Mutating a minibinder against a chagasin domain protein

A tryptophan on one of the target's strands was the landmark of this site, with a tyrosine just beyond it and a patch of leucine, methionine and proline alongside. The target was a proteinase inhibitor I42 chagasin domain-containing protein from Chloroflexota, and the 80-residue minibinder met it mostly with its own strands. All structures and binding outcomes here were computed, and none was measured.

Target sequence: MPGSVWRITSPKANETLDGVLPIVGTADFRPEDVQFYKFELGMPRADNPNEFDWVTLGETRNTPVINGQMEWLYANGLPPGTYILRLILVQWDGNYVGQPYEVAFTIAR

Starting binder: MEEEYRLGDLRIIAFEEDGVRVIEVKDEEGDVSIDAFFTPDGRWFLVAELKGVYNVRIVPEEKLERALKEMVEELRERAR

In silico complex, binder last:
Amino acid sequence: MPGSVWRITSPKANETLDGVLPIVGTADFRPEDVQFYKFELGMPRADNPNEFDWVTLGETRNTPVINGQMEWLYANGLPPGTYILRLILVQWDGNYVGQPYEVAFTIAR
Amino acid sequence: MEEEYRLGDLRIIAFEEDGVRVIEVKDEEGDVSIDAFFTPDGRWFLVAELKGVYNVRIVPEEKLERALKEMVEELRERAR
């Protein structure tokens, strides 16, 4: 049954970011299908920038959002590099709905 | 105006920069570095580093001290 929609609208892919930014998008789902959604941040490894250390960004949430702010990203605090931001819907059995929605971005300076 | 205090073996300096409340944290040896930035929704965005190993958290004010201690411990474990 199709029913879940998840995407990040801002920040956009491959932007260079700074400052404190709202993460805006959609996490729309039925509560019987999805237990919660979360964000993960892929931190580039210093010894291999093509590999990432994944950390959960903020807390899990279970209230759907349609075209709204879901979290904050403080880009100025992040070291230079290329990062990946993920939005993930998690089912009651612990499996992901589909695949994470990913946005890559860059921190310069 | 800077304010300085301690949390165990961590040295904490609190100040404001460009309208943003900031906390900088160092351990006694100076190896661990944590920068914390107060978010518009009243939480703290934490970026921690030890020897090129990083971690990030967002926590409410009441969990800040615990988060600082936990992040230091986690980084020391990962950096071994």
């Amino acid at each position: 049954m199709p029913g879940s929609v998840w995407r990040i609208t801002s920040p956009k892919a491959n932007e260079t970011l700074d400052g404190v930014l709202p993460i805006v998008g959609t996490a729309d789902f039925r509560p019987e299908d999805v237990q919660f959604y979360k964000f993960e941040l892929g931190m580039p490894r210093a010894d291999n920038p093509n590999e990432f250390d994944w950390v959960t960004l903020g807390e899990t949430r279970n209230t759907p959002v349609i075209n709204g702010q879901m979290e904050w990203l403080y880009a100025n605090g992040l070291p230079p590099g290329t990062y990946i931001l993920r939005l993930i819907l998690v089912q009651w059995d612990g499996n992901y709905v589909g695949q994470p929605y990913e946005v890559a971005f860059t921190i310069a300076r | 105006m800077e304010e300085e205090y301690r949390l165990g073996d961590l040295r904490i300096i609190a100040f404001e920069e460009d309208g943003v409340r900031v906390i900088e944290v160092k351990d006694e040896e100076g190896d661990v570095s944590i920068d914390a930035f107060f978010t518009p929704d009243g939480r703290w965005f934490l970026v921690a580093e030890l020897k090129g190993v990083y971690n990030v958290r967002i926590v409410p004010e009441e969990k800040l001290e615990r988060a600082l201690k936990e992040m230091v411990e986690e980084l020391r474990e990962r950096a071994r």

Each variant was made from the incumbent, the best binder so far, and its mutations were carried forward only if it took that place.

The first mutation was p.Tyr54Phe, in strand 6, where the tyrosine lay against target Met43 and Pro79. The resulting binder was a comparable predicted hit to the incumbent, which stayed. Phenylalanine kept both contacts, suggesting that the hydroxyl mattered little, although binder Phe45 lost touch with target Leu73.

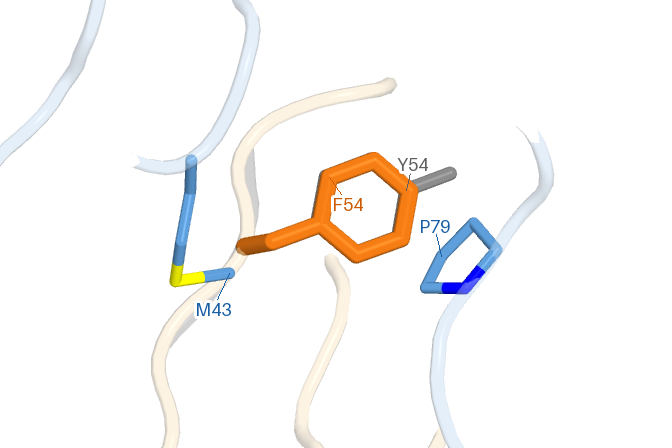
The p.Tyr54Phe mutation, with the old side chain gray, the new one orange, and target Met43 and Pro79 blue. The close-ups each come from a single predicted structure, whose polar contacts are dashed; the text counts only contacts that most of the models share.

In p.Gly52Met with p.Arg78Trp, the loop glycine had grazed target Ala46, and the arginine, in helix 1, had formed a salt bridge with target Asp53. Against the target, this variant was predicted to perform worse than the incumbent. It could not be placed reliably. Tryptophan cannot pair charges with aspartate, but stiffening the glycine loop may also have hurt.

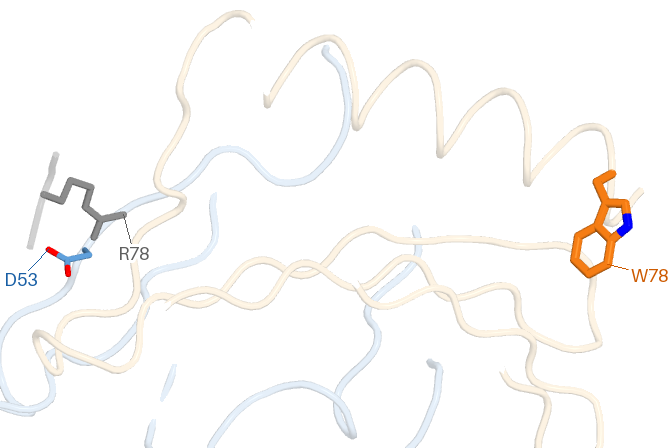
The p.Arg78Trp mutation laid onto the earlier pose, beside target Asp53.

The pair p.Pro40Arg and p.Asp41Phe altered a loop where both residues leaned on target Trp72. The proline also touched target Val20, and the aspartate sat near the like charge of target Glu71. The computed binding outlook was negative, and no dependable pose emerged. Any relief from removing the acid was perhaps outweighed by losing two residues that commonly shape turns.

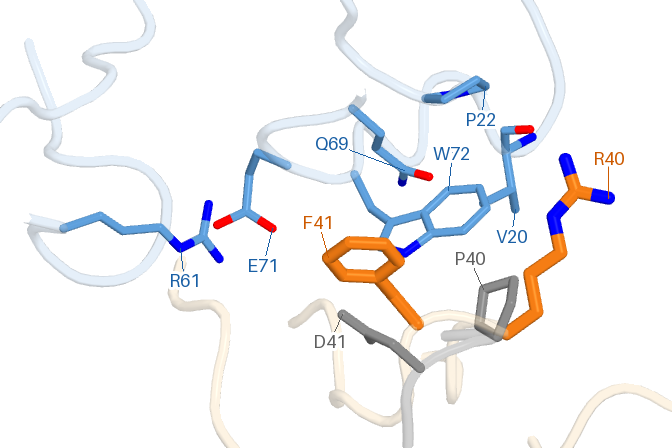
The p.Pro40Arg and p.Asp41Phe mutations on the earlier pose, near target Val20, Glu71 and Trp72.

On strand 6, p.Asn55Met and p.Val56Tyr replaced an asparagine that brushed target Val55 and a valine that rested on target Met43. This variant was expected to bind more weakly than the incumbent. Its placement was uncertain, so crowding of the methionine by the larger tyrosine was only a guess.

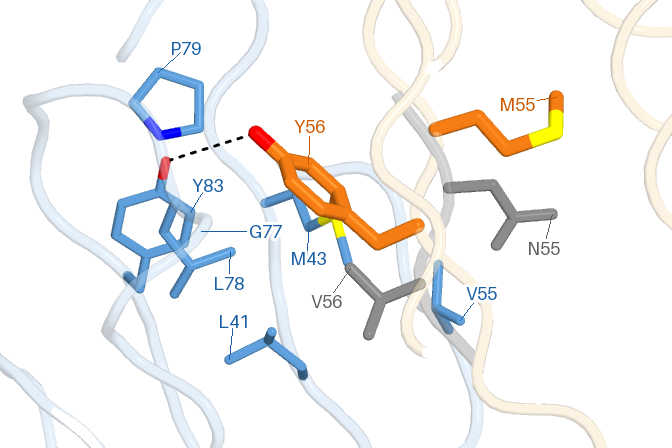
The p.Val56Tyr and p.Asn55Met mutations, with target residues including Met43 and Val55.

Next, p.Phe37Ile, p.Phe45Ala and p.Tyr54Val came together. On the target, the strand 4 phenylalanine at 37 had covered Tyr74 and Gly77, the strand 5 phenylalanine at 45 Leu57, Leu73 and Tyr74, and the tyrosine Met43 and Pro79. Predicted binding went down, with no convincing pose. Shrinking three aromatics probably removed too much hydrophobic surface, though their shares could not be separated.

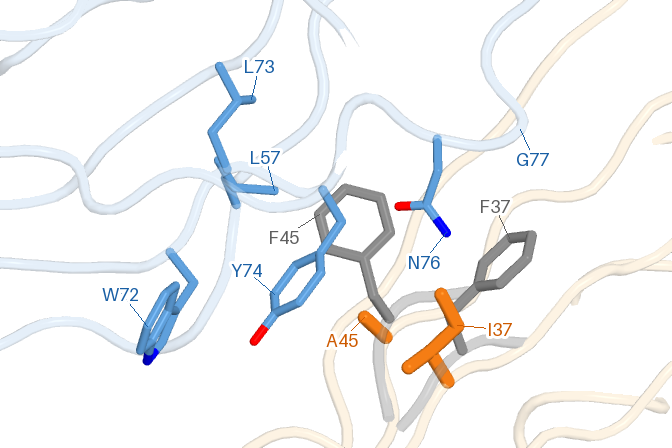
The p.Phe45Ala and p.Phe37Ile mutations, near target Leu57, Leu73, Tyr74 and Gly77.

The mutation p.Arg43Pro replaced a strand 5 arginine that bridged to target Glu71 while lying near target Arg61. This binder was a weaker predicted hit than the incumbent and had no settled pose. Proline lacks both the charge and the backbone amide hydrogen, so the ion pair and the strand may both have suffered.

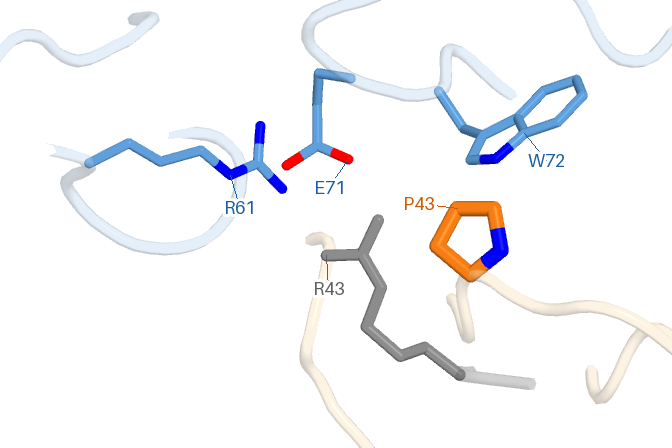
The p.Arg43Pro mutation on the earlier pose, with target Arg61, Glu71 and Trp72.

In p.Phe37Glu with p.Val47Met, both old residues had met target Gly77, the valine from strand 5, and the ring also met target Tyr74. As modelled, the variant performed worse than the incumbent. Its contacts were unresolved, but putting a carboxylate into a nonpolar contact was a plausible cost.

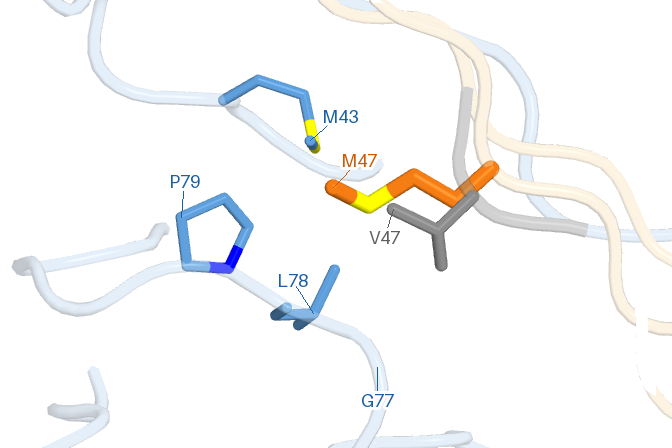
The p.Val47Met mutation, with target Met43, Gly77, Leu78 and Pro79.

The mutations p.Val47Ala and p.Asn55Gln changed that same valine over target Gly77 and the asparagine skimming target Val55. The predicted outlook for binding was unfavorable. No trustworthy pose showed why, though alanine may have left a gap.

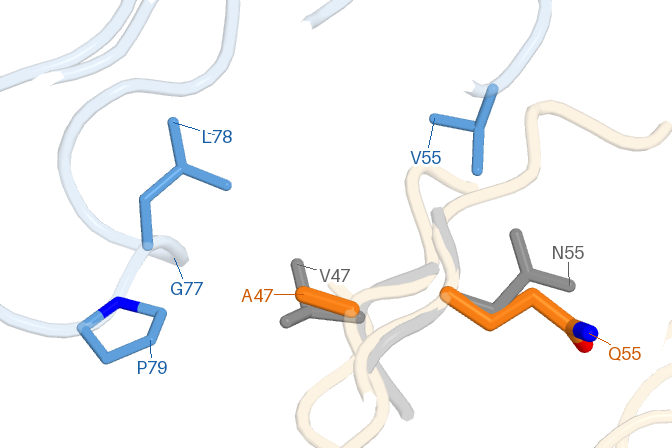
The p.Val47Ala and p.Asn55Gln mutations, with target Val55, Gly77, Leu78 and Pro79.

Then p.Val47Met was paired with p.Gly52Tyr, at positions that had pressed on target Gly77 and just reached target Ala46, respectively. The expectation was weaker binding than the incumbent's, and the complex was poorly defined. Either larger side chain might have been hard to accommodate.

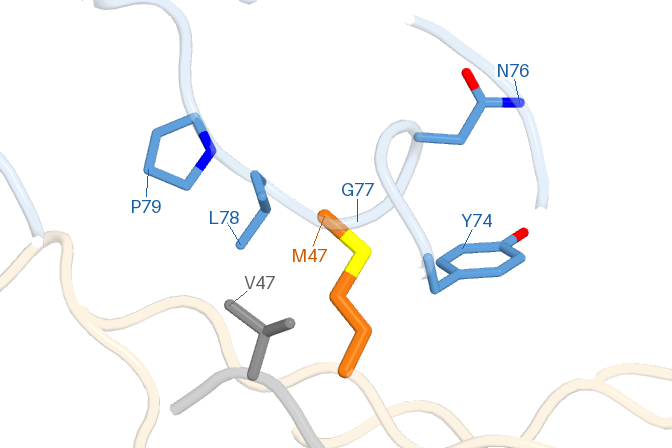
The p.Val47Met mutation on the earlier pose, near target Tyr74, Gly77 and Pro79.

In strand 4, p.Thr39Leu replaced a threonine with no consistent target contact. Predicted binding went up sharply, and the variant became the incumbent. The leucine lay against target Trp72. Exchanging a short polar side chain for a longer hydrophobic one probably buried more of the indole, next to where the binder's loop already held it.

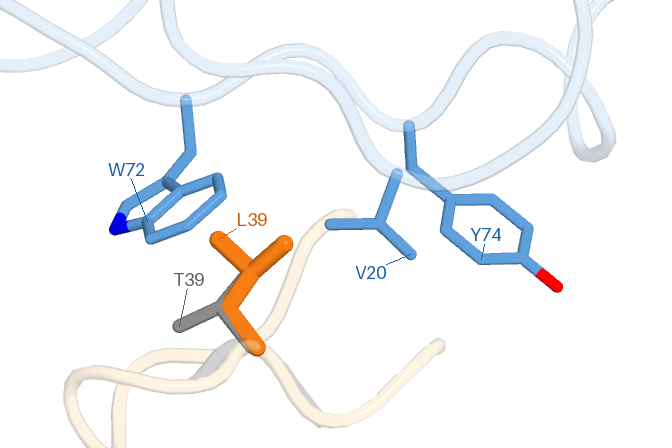
The p.Thr39Leu mutation, with target Val20, Trp72 and Tyr74.

Another variant combined p.Phe37Met, p.Phe45Tyr and p.Ile58Pro. The phenylalanines had covered target Tyr74 and its neighbors, and the strand 6 isoleucine had touched target Leu57, Gly58 and Glu71. This binder was a far weaker predicted hit than the incumbent, without a credible pose. A proline in a strand, a buried hydroxyl and a lost ring were all possible causes.

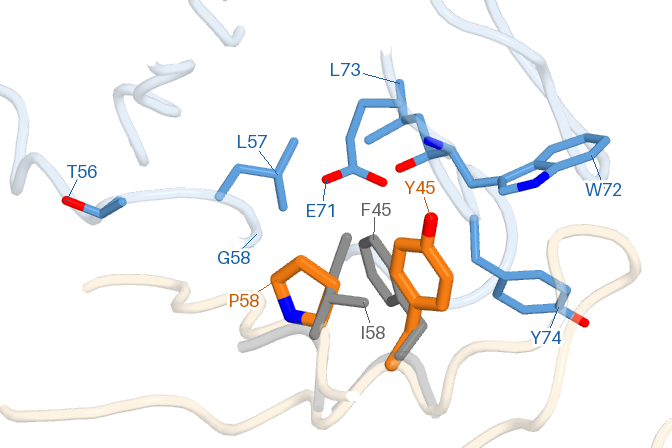
The p.Phe45Tyr and p.Ile58Pro mutations on the earlier pose, near target Leu57, Gly58, Glu71 and Tyr74.

With p.Val47Ser and p.Tyr54Trp, the residues replaced were the valine on target Gly77 and the tyrosine on target Met43 and Pro79. The variant was computed to perform worse than the incumbent. Tryptophan kept the tyrosine's partners, while serine stayed on the glycine and hydrogen bonded to its backbone. These contacts did not explain the decline, though the bond may not have repaid stripping water from the serine.

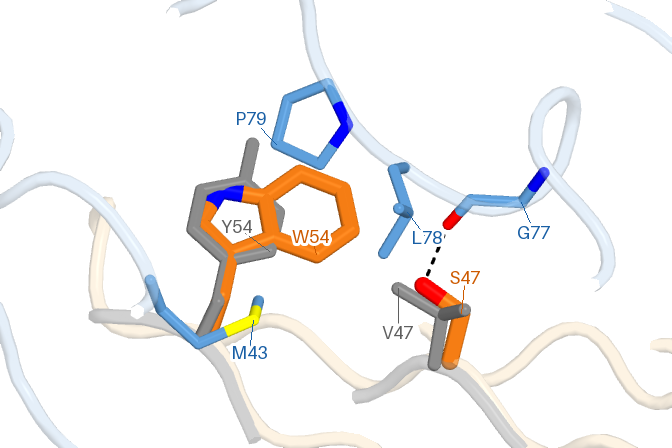
The p.Tyr54Trp and p.Val47Ser mutations, with target Met43, Gly77, Leu78 and Pro79.

The pair p.Leu39Glu and p.Arg43Asn changed the leucine on target Trp72 and the arginine paired with target Glu71. The modelled binding outlook was strongly negative, and the binder found no clear position. Giving up a hydrophobic contact and a salt bridge together, while adding an acid, was the likely reason.

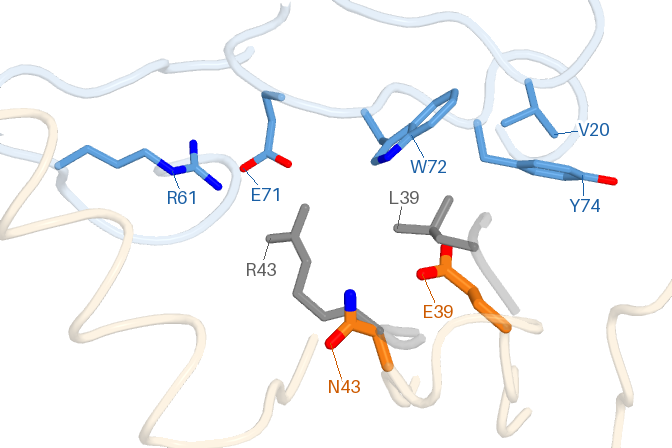
The p.Arg43Asn and p.Leu39Glu mutations on the earlier pose, near target Arg61, Glu71 and Trp72.

In strand 6, p.Val53Arg and p.Asn55Asp replaced a valine with no lasting target contact and an asparagine that grazed target Met43 and Val55. This variant was expected to bind more strongly than the incumbent, and succeeded it. The arginine formed a salt bridge with target Asp53 and lay along target Arg45 despite their like charges, while the aspartate remained marginal. Backbone hydrogen bonds appeared between binder Gly52 and target Ala46, and between binder Tyr54 and target Asp53, as binder Val47 left target Gly77. This edge of the interface seemed better fastened, though neither mutation was tested alone.

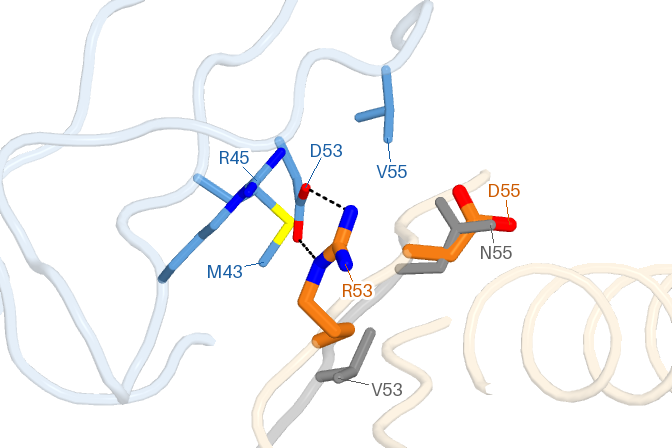
The p.Val53Arg and p.Asn55Asp mutations, with target Met43, Arg45, Asp53 and Val55.

The mutation p.Arg78Lys changed the helix arginine that also bridged to target Asp53. Predicted binding stayed about level, and the incumbent was retained. Lysine only brushed target Asp53 and Val55, so the bridge was perhaps dispensable with binder Arg53 engaging the same acid.

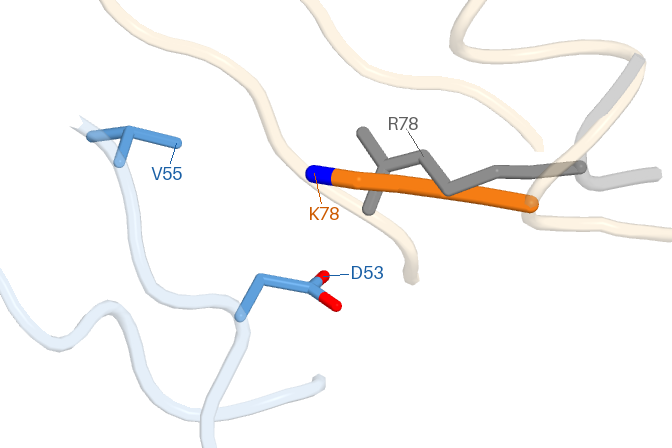
The p.Arg78Lys mutation, with target Asp53 and Val55.

In p.Val22Lys with p.Tyr54Trp, the strand 3 valine had no regular partner, while the tyrosine sat on target Met43 and Pro79 and made a backbone hydrogen bond to target Asp53. This binder was a stronger predicted hit and became the incumbent. Tryptophan preserved those contacts, and lysine just reached target Tyr74, which left the gain largely unexplained. Since the same tryptophan had fared worse alongside p.Val47Ser, the accompanying changes apparently mattered.

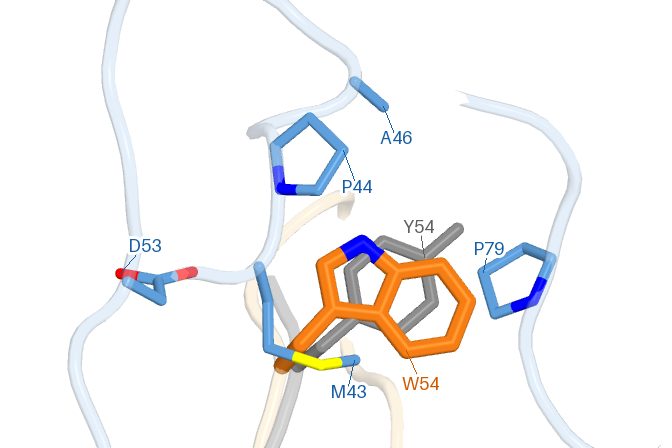
The p.Tyr54Trp mutation, near target Met43, Asp53 and Pro79.

The mutations p.Val20Glu, p.Phe37Tyr and p.Arg78Lys came together. The binder's strand 3 valine had touched target Tyr74, the phenylalanine target Tyr74 and Gly77, and the arginine target Asp53. The variant was predicted to perform better than the incumbent and replaced it. Glutamate hydrogen bonded to target Tyr74, tyrosine kept the ring's contacts, and lysine this time held the salt bridge. The new hydrogen bond was a plausible contributor, but it was not isolated.

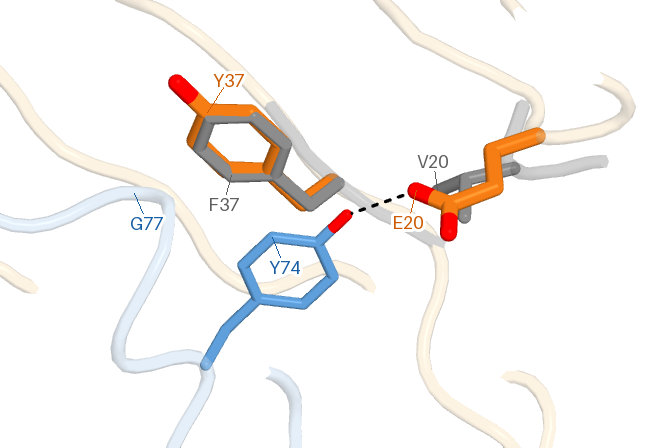
The p.Phe37Tyr and p.Val20Glu mutations, with target Tyr74 and Gly77.

That variant was the best overall, with far better predicted binding than the start and a confidently modelled interface. It carried p.Val20Glu, p.Val22Lys, p.Phe37Tyr, p.Thr39Leu, p.Val53Arg, p.Tyr54Trp, p.Asn55Asp and p.Arg78Lys.

Final binder: MEEEYRLGDLRIIAFEEDGERKIEVKDEEGDVSIDAYFLPDGRWFLVAELKGRWDVRIVPEEKLERALKEMVEELREKAR

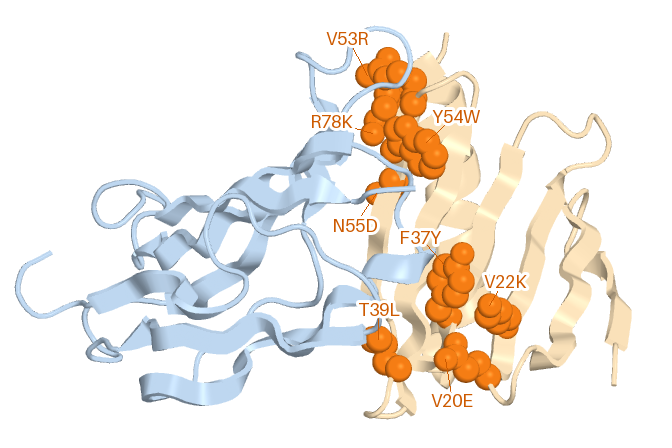
The whole final complex, with the target pale blue, the binder pale orange and side chains that differ from the start as orange spheres.

The predictions favored hydrophobic cover for target Trp72 and Tyr74. Leucine at binder position 39 was the clearest single gain, joined by an aromatic at 37 and by binder Pro40, while binder Phe45 and Ile58 extended the cover to target Leu57. Target Met43 suited an aromatic at binder position 54, with valine at 56. Around this core, the favored designs offered polar partners: binder Arg43 for target Glu71, positive side chains at 53 and 78 for target Asp53, and binder Glu20 for target Tyr74.

The predictions disfavored proline in the binder's contacting strands, acids at 37 or 39, shrinking the aromatics, bulk at 52 or 56, and replacing binder Val47 or the loop pair at 40 and 41. Apart from proline at 43, those cautions came from combined mutations and were less certain for any one position.